# Side-chain swaps in a nanobody against a Ferrovibrio antitoxin

The target was the antitoxin Xre/MbcA/ParS toxin-binding domain-containing protein from Ferrovibrio sp.

Target sequence: MEFLQETVDILGGRTVFHRRFDTPRQFDQAVRQGLPATSIASLQLGYGIRPQSILPDSTWKRRQKAGRLSPDESDKAVRIGHVLALARHVLGDDAMVRSFLNHPHPELAGDQPVNAILSEIGAREVEAILWRIFYGLPA

Starting nanobody, numbered sequentially along the chain: EVQLVESGGGLVQTGGSLRLSCTASGSISRFFGMGWYRQVPGTQYELVAGIHSSGITKYEDSVKGRFTISRDNAKNTLYLQMNSLKPEDTGMYYCAGIPKENFDLSWGQGTQVTVSS

In silico complex, binder last:
């Protein structure tokens, strides 16, 4: 997985995970066991992505109390984190990433990337946009 | 608004060379990525070559090894060196870039390249 360390950092790094991940398989094992619920809080603090956009509000309250996400919720958080890691690579800093996330994009039918990355298909579309930005490619 | 202006196109024989230039009304450092595109009328635009602000490049397969894209920030210019030109390289060549201010592709007006047999 490209951008493993950036993805882990975006999800809160050592503050959230209390360990290092040296390989993608080590991180995948943690995802399958359920990531700490604070990994979603890291997405909110860093990029304004609300937990309620990732999972239903009642489910979020239970996950905060339990301290852990389900494997499926963890996988979604990692997908979002990976797109943000790519964005950081392409755009250079988090301020530019936040600006990009909130800028309506014609290739997203005028939707903002921050909303688009919440689905599997939308995340793929945002990744494609980021690679086009990286190389100066047309839509 | 940043304007991009191409120059250096023309008529050249097969096997010849041309160097295209693209200047920006502001600084080219305002772009994440820049590239050269070409179109034969009635066809889709195709990427010829792209370059990220980090220096990483990408080339369309048919031009790889013959064309070289480069940026010169001091001269505020994007270049495309075209060697070993073929008739199929004939087309209108456009400079394009993704400005930091809006994330949308900005285009120049184009410069014609015609390669004769």

All structures and binding effects here were predicted by a model, and experiments might show something different.

## 1. K100L and F103S

The first variant replaced the binder's CDR3 residues Lys100 and Phe103, whose contacts were unknown because the starting parent could not be reliably placed on the target. The pair was computed to be unfavorable. Placement stayed uncertain, leaving no structural explanation.

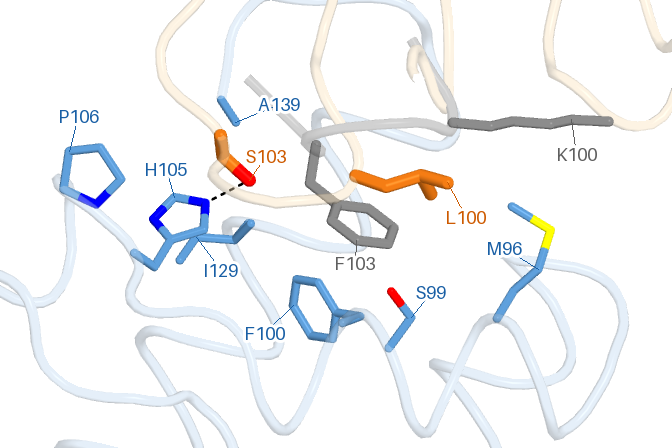
K100L and F103S, with old side chains gray, new ones orange and target residues, including Met96, Phe100 and His105, blue. In every panel, a dashed line is a polar contact in that particular model; the text goes by what most predictions agree on, which may be fewer bonds.

## 2. S54W and N102Y

Aromatic rings replaced the binder's Ser54 in CDR2 and Asn102 in CDR3, neither with known partners. This was computed to be unfavorable, and the added ring surface brought no dependable binding mode.

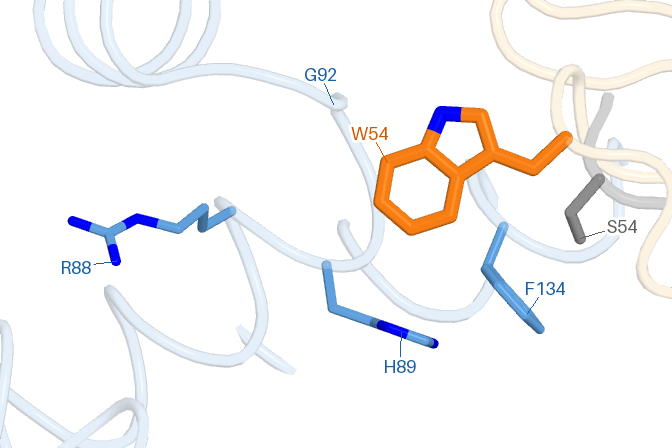
S54W with target Arg88, His89, Gly92 and Phe134.

## 3. I56L and D104G

In the still unplaced binder, Ile56 in CDR2 became its isomer leucine, and Asp104 in CDR3 lost its acidic side chain. The result was computed to be unfavorable, with no trustworthy contacts to interpret.

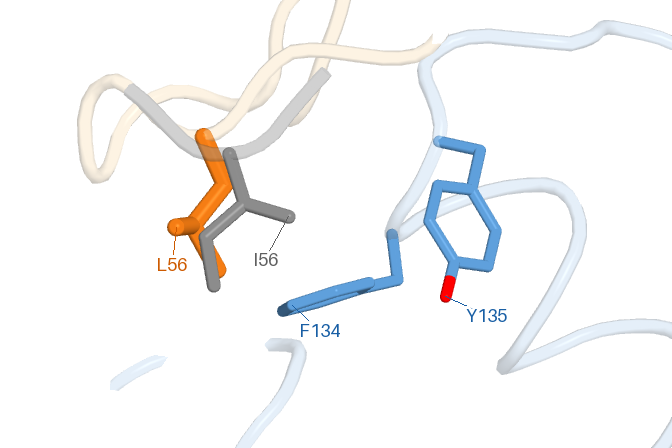
I56L with target Phe134 and Tyr135.

## 4. G50M and F103K

These swaps added bulk at the binder's Gly50 in CDR2 and positive charge at Phe103, both without established contacts. They were computed to be unfavorable. The complex remained ill defined, and the starting design remained the parent.

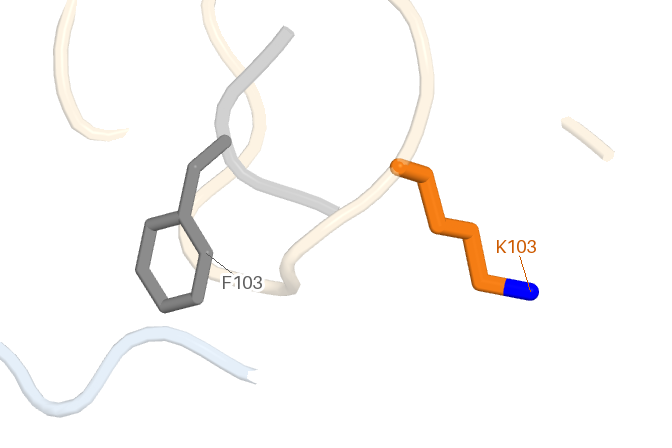
F103K, with the old binder laid onto the new pose and no target residue near enough to draw.

## 5. I56S and L105R

Two hydrophobic binder residues with unresolved contacts, Ile56 and CDR3's Leu105, became serine and arginine. This variant was computed to be favorable and became the parent.

A credible complex emerged, with Ser56 against target Phe134 and Arg105 against target Pro138. Polar side chains here may have helped define one orientation, but neither swap was tested alone.

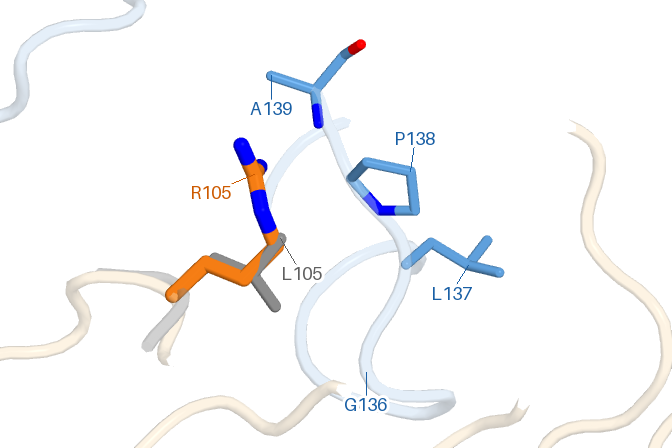
L105R with target Gly136, Leu137, Pro138 and Ala139.

## 6. I98K and F103H

In CDR3, Ile98 rested on target Ile133 and Gly136, while Phe103 lay against target Leu91, Ser99, Phe100 and His103. Swapping them for lysine and histidine was computed to be unfavorable.

The binder lost its reliable placement. Histidine may suit that largely hydrophobic patch less well than phenylalanine, and lysine may have brought a charge against nonpolar surface. Either could have been responsible.

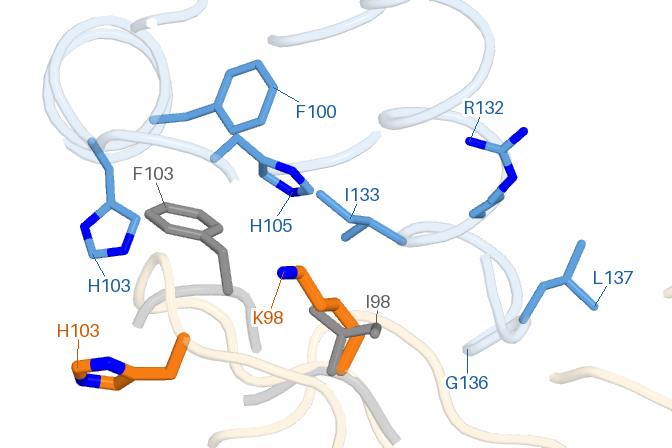
I98K and F103H laid onto the parent's pose, with target residues including Phe100, His103, Arg132 and Ile133.

## 7. I51T and T57D

This variant made CDR2 more polar at Ile51, which grazed target Phe134 and Tyr135, and Thr57, which grazed Tyr135. It was computed to be about neutral and was not kept.

Both new residues stayed peripheral, which probably explained the tolerance. In CDR3, a backbone hydrogen bond from Asn102 to target His103 gave way to one from Phe103 to target His105, and Phe103 also reached target Ile133.

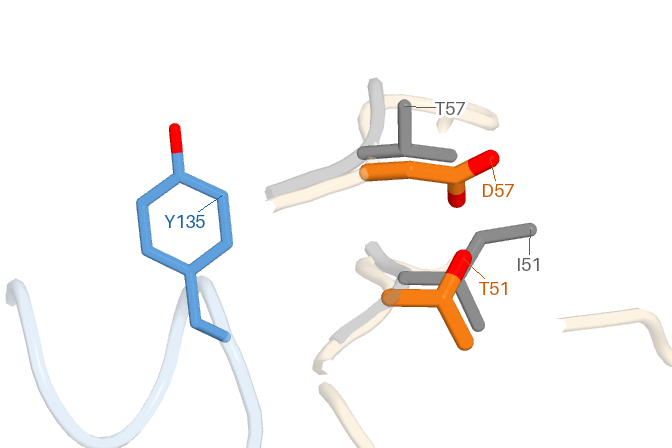
I51T and T57D with target Tyr135.

## 8. G35N

The binder's Gly35 in CDR1, only lightly touching target Tyr135, became asparagine. Computed to be favorable, the swap was carried forward.

Asn35 brushed target Tyr135 and Gly136. Binder Arg105 gained a hydrogen bond to the backbone of target Leu137, while framework Tyr37 lost its own, and both Tyr37 and framework Leu47 lost packing against that leucine. The benefit may have been indirect, since these mixed changes did not clearly explain it.

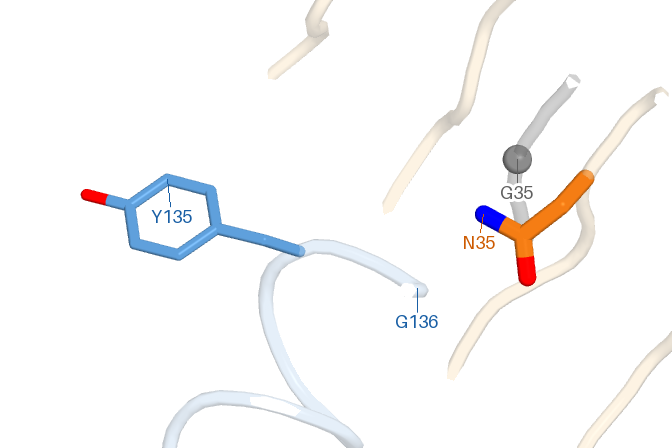
G35N with target Tyr135 and Gly136.

## 9. S54Y and S56I

The CDR2 residues Ser54 and Ser56, both at the fringe of target Phe134, became tyrosine and isoleucine. The combination was computed to be strongly unfavorable.

No reliable arrangement survived. This edge may prefer small polar residues, consistent with variants 2, 3 and 5, although neither position was ever changed alone.

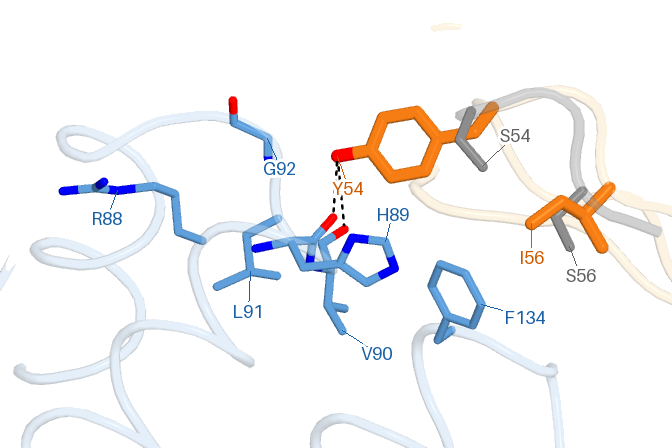
S54Y and S56I with target residues including His89, Val90 and Phe134.

## 10. N102H and D104P

Binder Asn102 made a backbone hydrogen bond to target His103, and binder Asp104 skimmed target Pro106. Histidine and proline in their places were computed to be strongly unfavorable.

The binding mode became uncertain. Proline restricts the backbone and may have distorted CDR3, though losing asparagine could also have mattered.

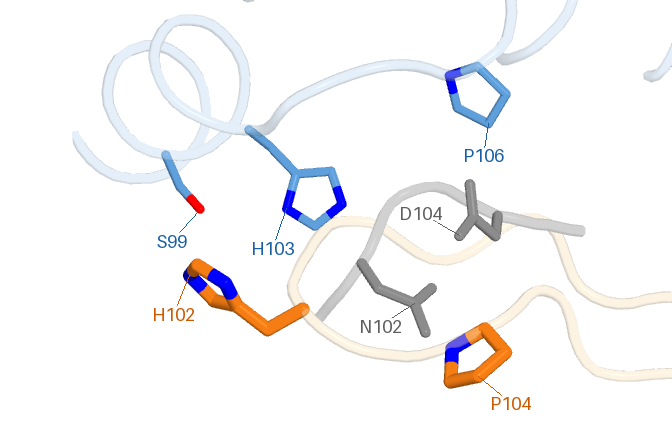
N102H and D104P laid onto the parent's pose, with target Ser99, His103 and Pro106.

## 11. I98S

Serine replaced the binder's Ile98, which sat against target Ile133. This single swap was computed to be strongly favorable and entered the parent.

Ser98 kept that contact and hydrogen-bonded to target Arg132. Binder Gly33 gained a backbone-to-backbone hydrogen bond with Ile133, while binder Asn35 and Leu47 settled against target Tyr135 and Leu137, respectively. The binder lost Lys100's contact with target Met96 and Arg105's bond to Leu137. A small, uncharged side chain probably let the backbones approach, as the long lysine of variant 6 might not.

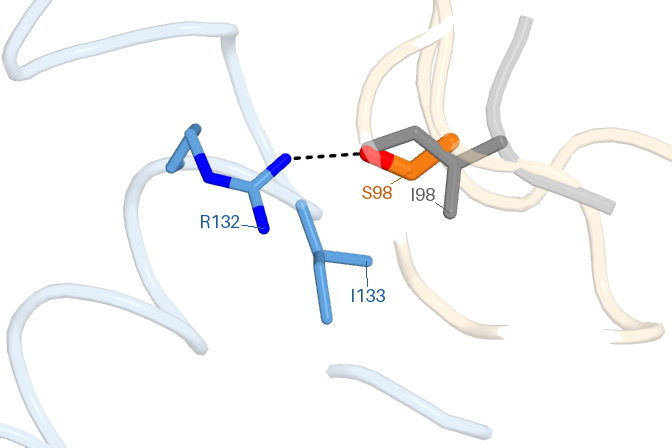
I98S with target Arg132 and Ile133.

## 12. N102S and D104E

Binder Asn102, with its backbone bond to target His103, became serine, and Asp104, near the likewise negative target Glu107, became glutamate. Together they were computed to be unfavorable.

Glu104 lay against target Pro106, but Ser102 scarcely reached His103, and binder Ser98 and Phe103 lost hydrogen bonds to target Arg132. Those losses plausibly outweighed the new packing.

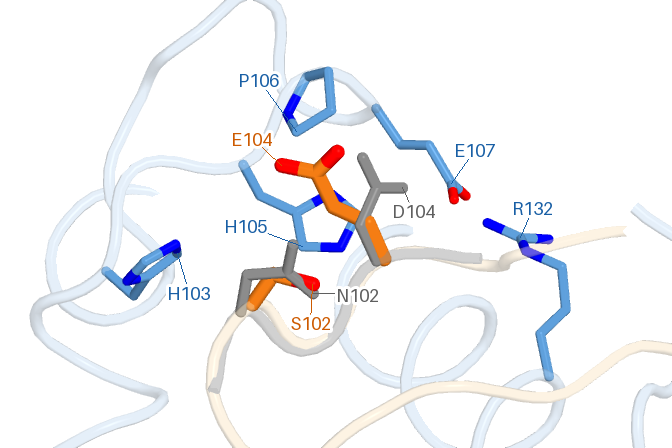
N102S and D104E with target His103, His105, Pro106, Glu107 and Arg132.

## 13. N102S

Here only binder Asn102, the partner of target His103, changed. Serine alone was computed to be unfavorable.

The backbone hydrogen bond again dwindled to a glancing contact, although binder His52 gained packing against target Val90. Asparagine may support the local loop shape, and its loss could have accounted for the preceding result.

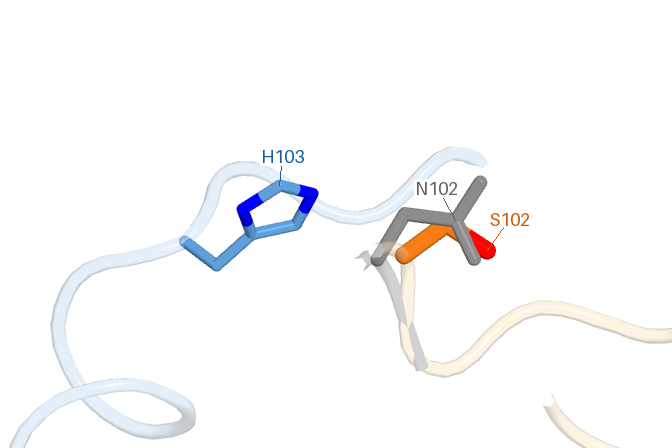
N102S with target His103.

## 14. F32Y and D104F

Phe32 in CDR1, nestled among target Leu91, Met96 and Ile133, gained a hydroxyl, while binder Asp104, near target Glu107, became phenylalanine. This variant was computed to be strongly unfavorable.

Tyr32 lost Met96, Phe104 covered target His103, His105 and Pro106, and contacts shifted along target residues 135–137. A hydroxyl may be costly in that hydrophobic patch, or the new ring may have displaced the binder.

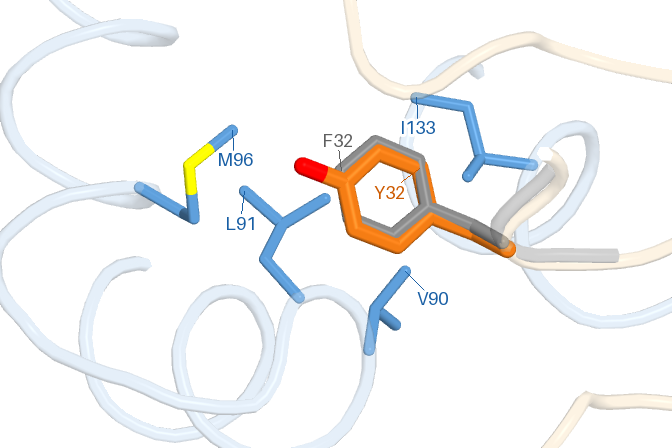
F32Y with target Val90, Leu91, Met96 and Ile133.

## 15. P99L and D104E

In CDR3, leucine replaced Pro99, which had no consistent target partner, and glutamate replaced Asp104, still near target Glu107. The pair was computed to be favorable, and both swaps were kept.

Leu99 also lacked a stable contact, while Glu104 leaned on target Pro106. Binder Arg105 gained a hydrogen bond to the backbone of target Arg132, though Ser98's bond to Arg132 and some packing on target Gly136 disappeared. The longer acid may have eased charge repulsion, or removing proline may have relaxed the loop. Glutamate had not been enough in variant 12, so neither swap could take sole credit.

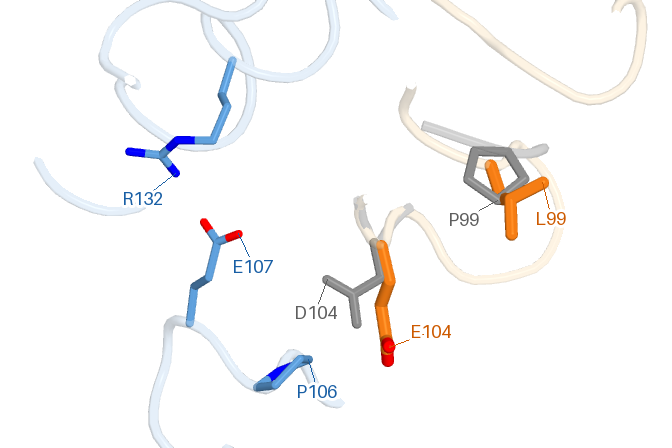
P99L and D104E with target Pro106, Glu107 and Arg132.

## 16. G33A and N102G

Binder Gly33, paired backbone to backbone with target Ile133, gained a methyl group, while Asn102, now resting on target His103, became glycine. These swaps were computed to be strongly unfavorable.

The binder could no longer be placed reliably. The methyl may have obstructed the close backbone approach, and glycine may have loosened CDR3.

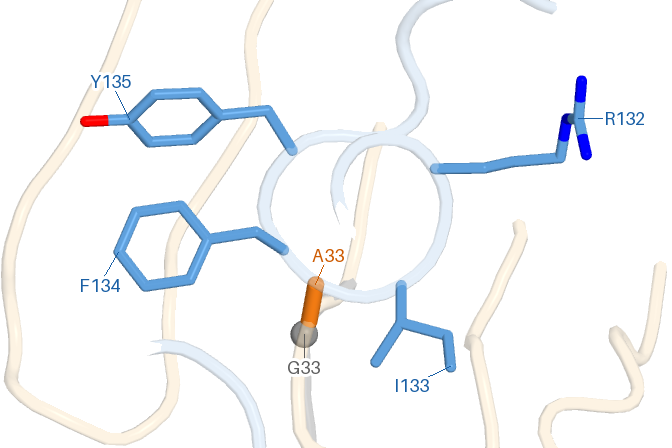
G33A laid onto the parent's pose, with target Arg132, Ile133, Phe134 and Tyr135.

## What the predictions favored

The best design was variant 15, carrying G35N, I56S, I98S, P99L, D104E and L105R. It was computed to be far more favorable than the start, with a confidently modelled interface.

Final sequence: EVQLVESGGGLVQTGGSLRLSCTASGSISRFFGMNWYRQVPGTQYELVAGIHSSGSTKYEDSVKGRFTISRDNAKNTLYLQMNSLKPEDTGMYYCAGSLKENFERSWGQGTQVTVSS

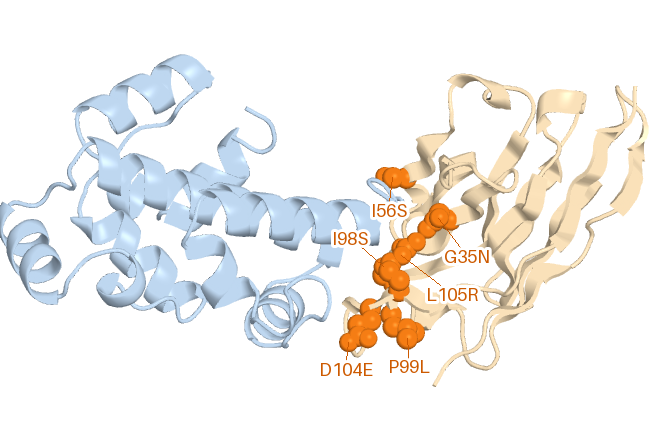
The final complex, with the target pale blue, the binder pale orange and side chains that differ from the start as orange spheres.

The predictions favored phenylalanines at binder positions 32 and 103, covering the target's hydrophobic Leu91, Met96, Phe100 and Ile133. Beside them, they favored small residues: Ser98, the clearest single gain, and Gly33, whose backbone paired with target Ile133.

Binder Asn35, Tyr37, Leu47, His52, Ser56 and Lys58 lined the target's tail from Phe134 onward, with asparagine preferred over glycine at 35. In CDR3, the favored set placed Asn102 on target His103, Glu104 on target Pro106 and Arg105 on target Arg132.

The predictions argued against replacing binder Asn102, most directly with serine. On the weaker evidence of paired swaps, they also discouraged more polar residues at 32 and 103, added bulk at 33, 54 and 56, lysine at 98, and glycine, proline or phenylalanine at 104.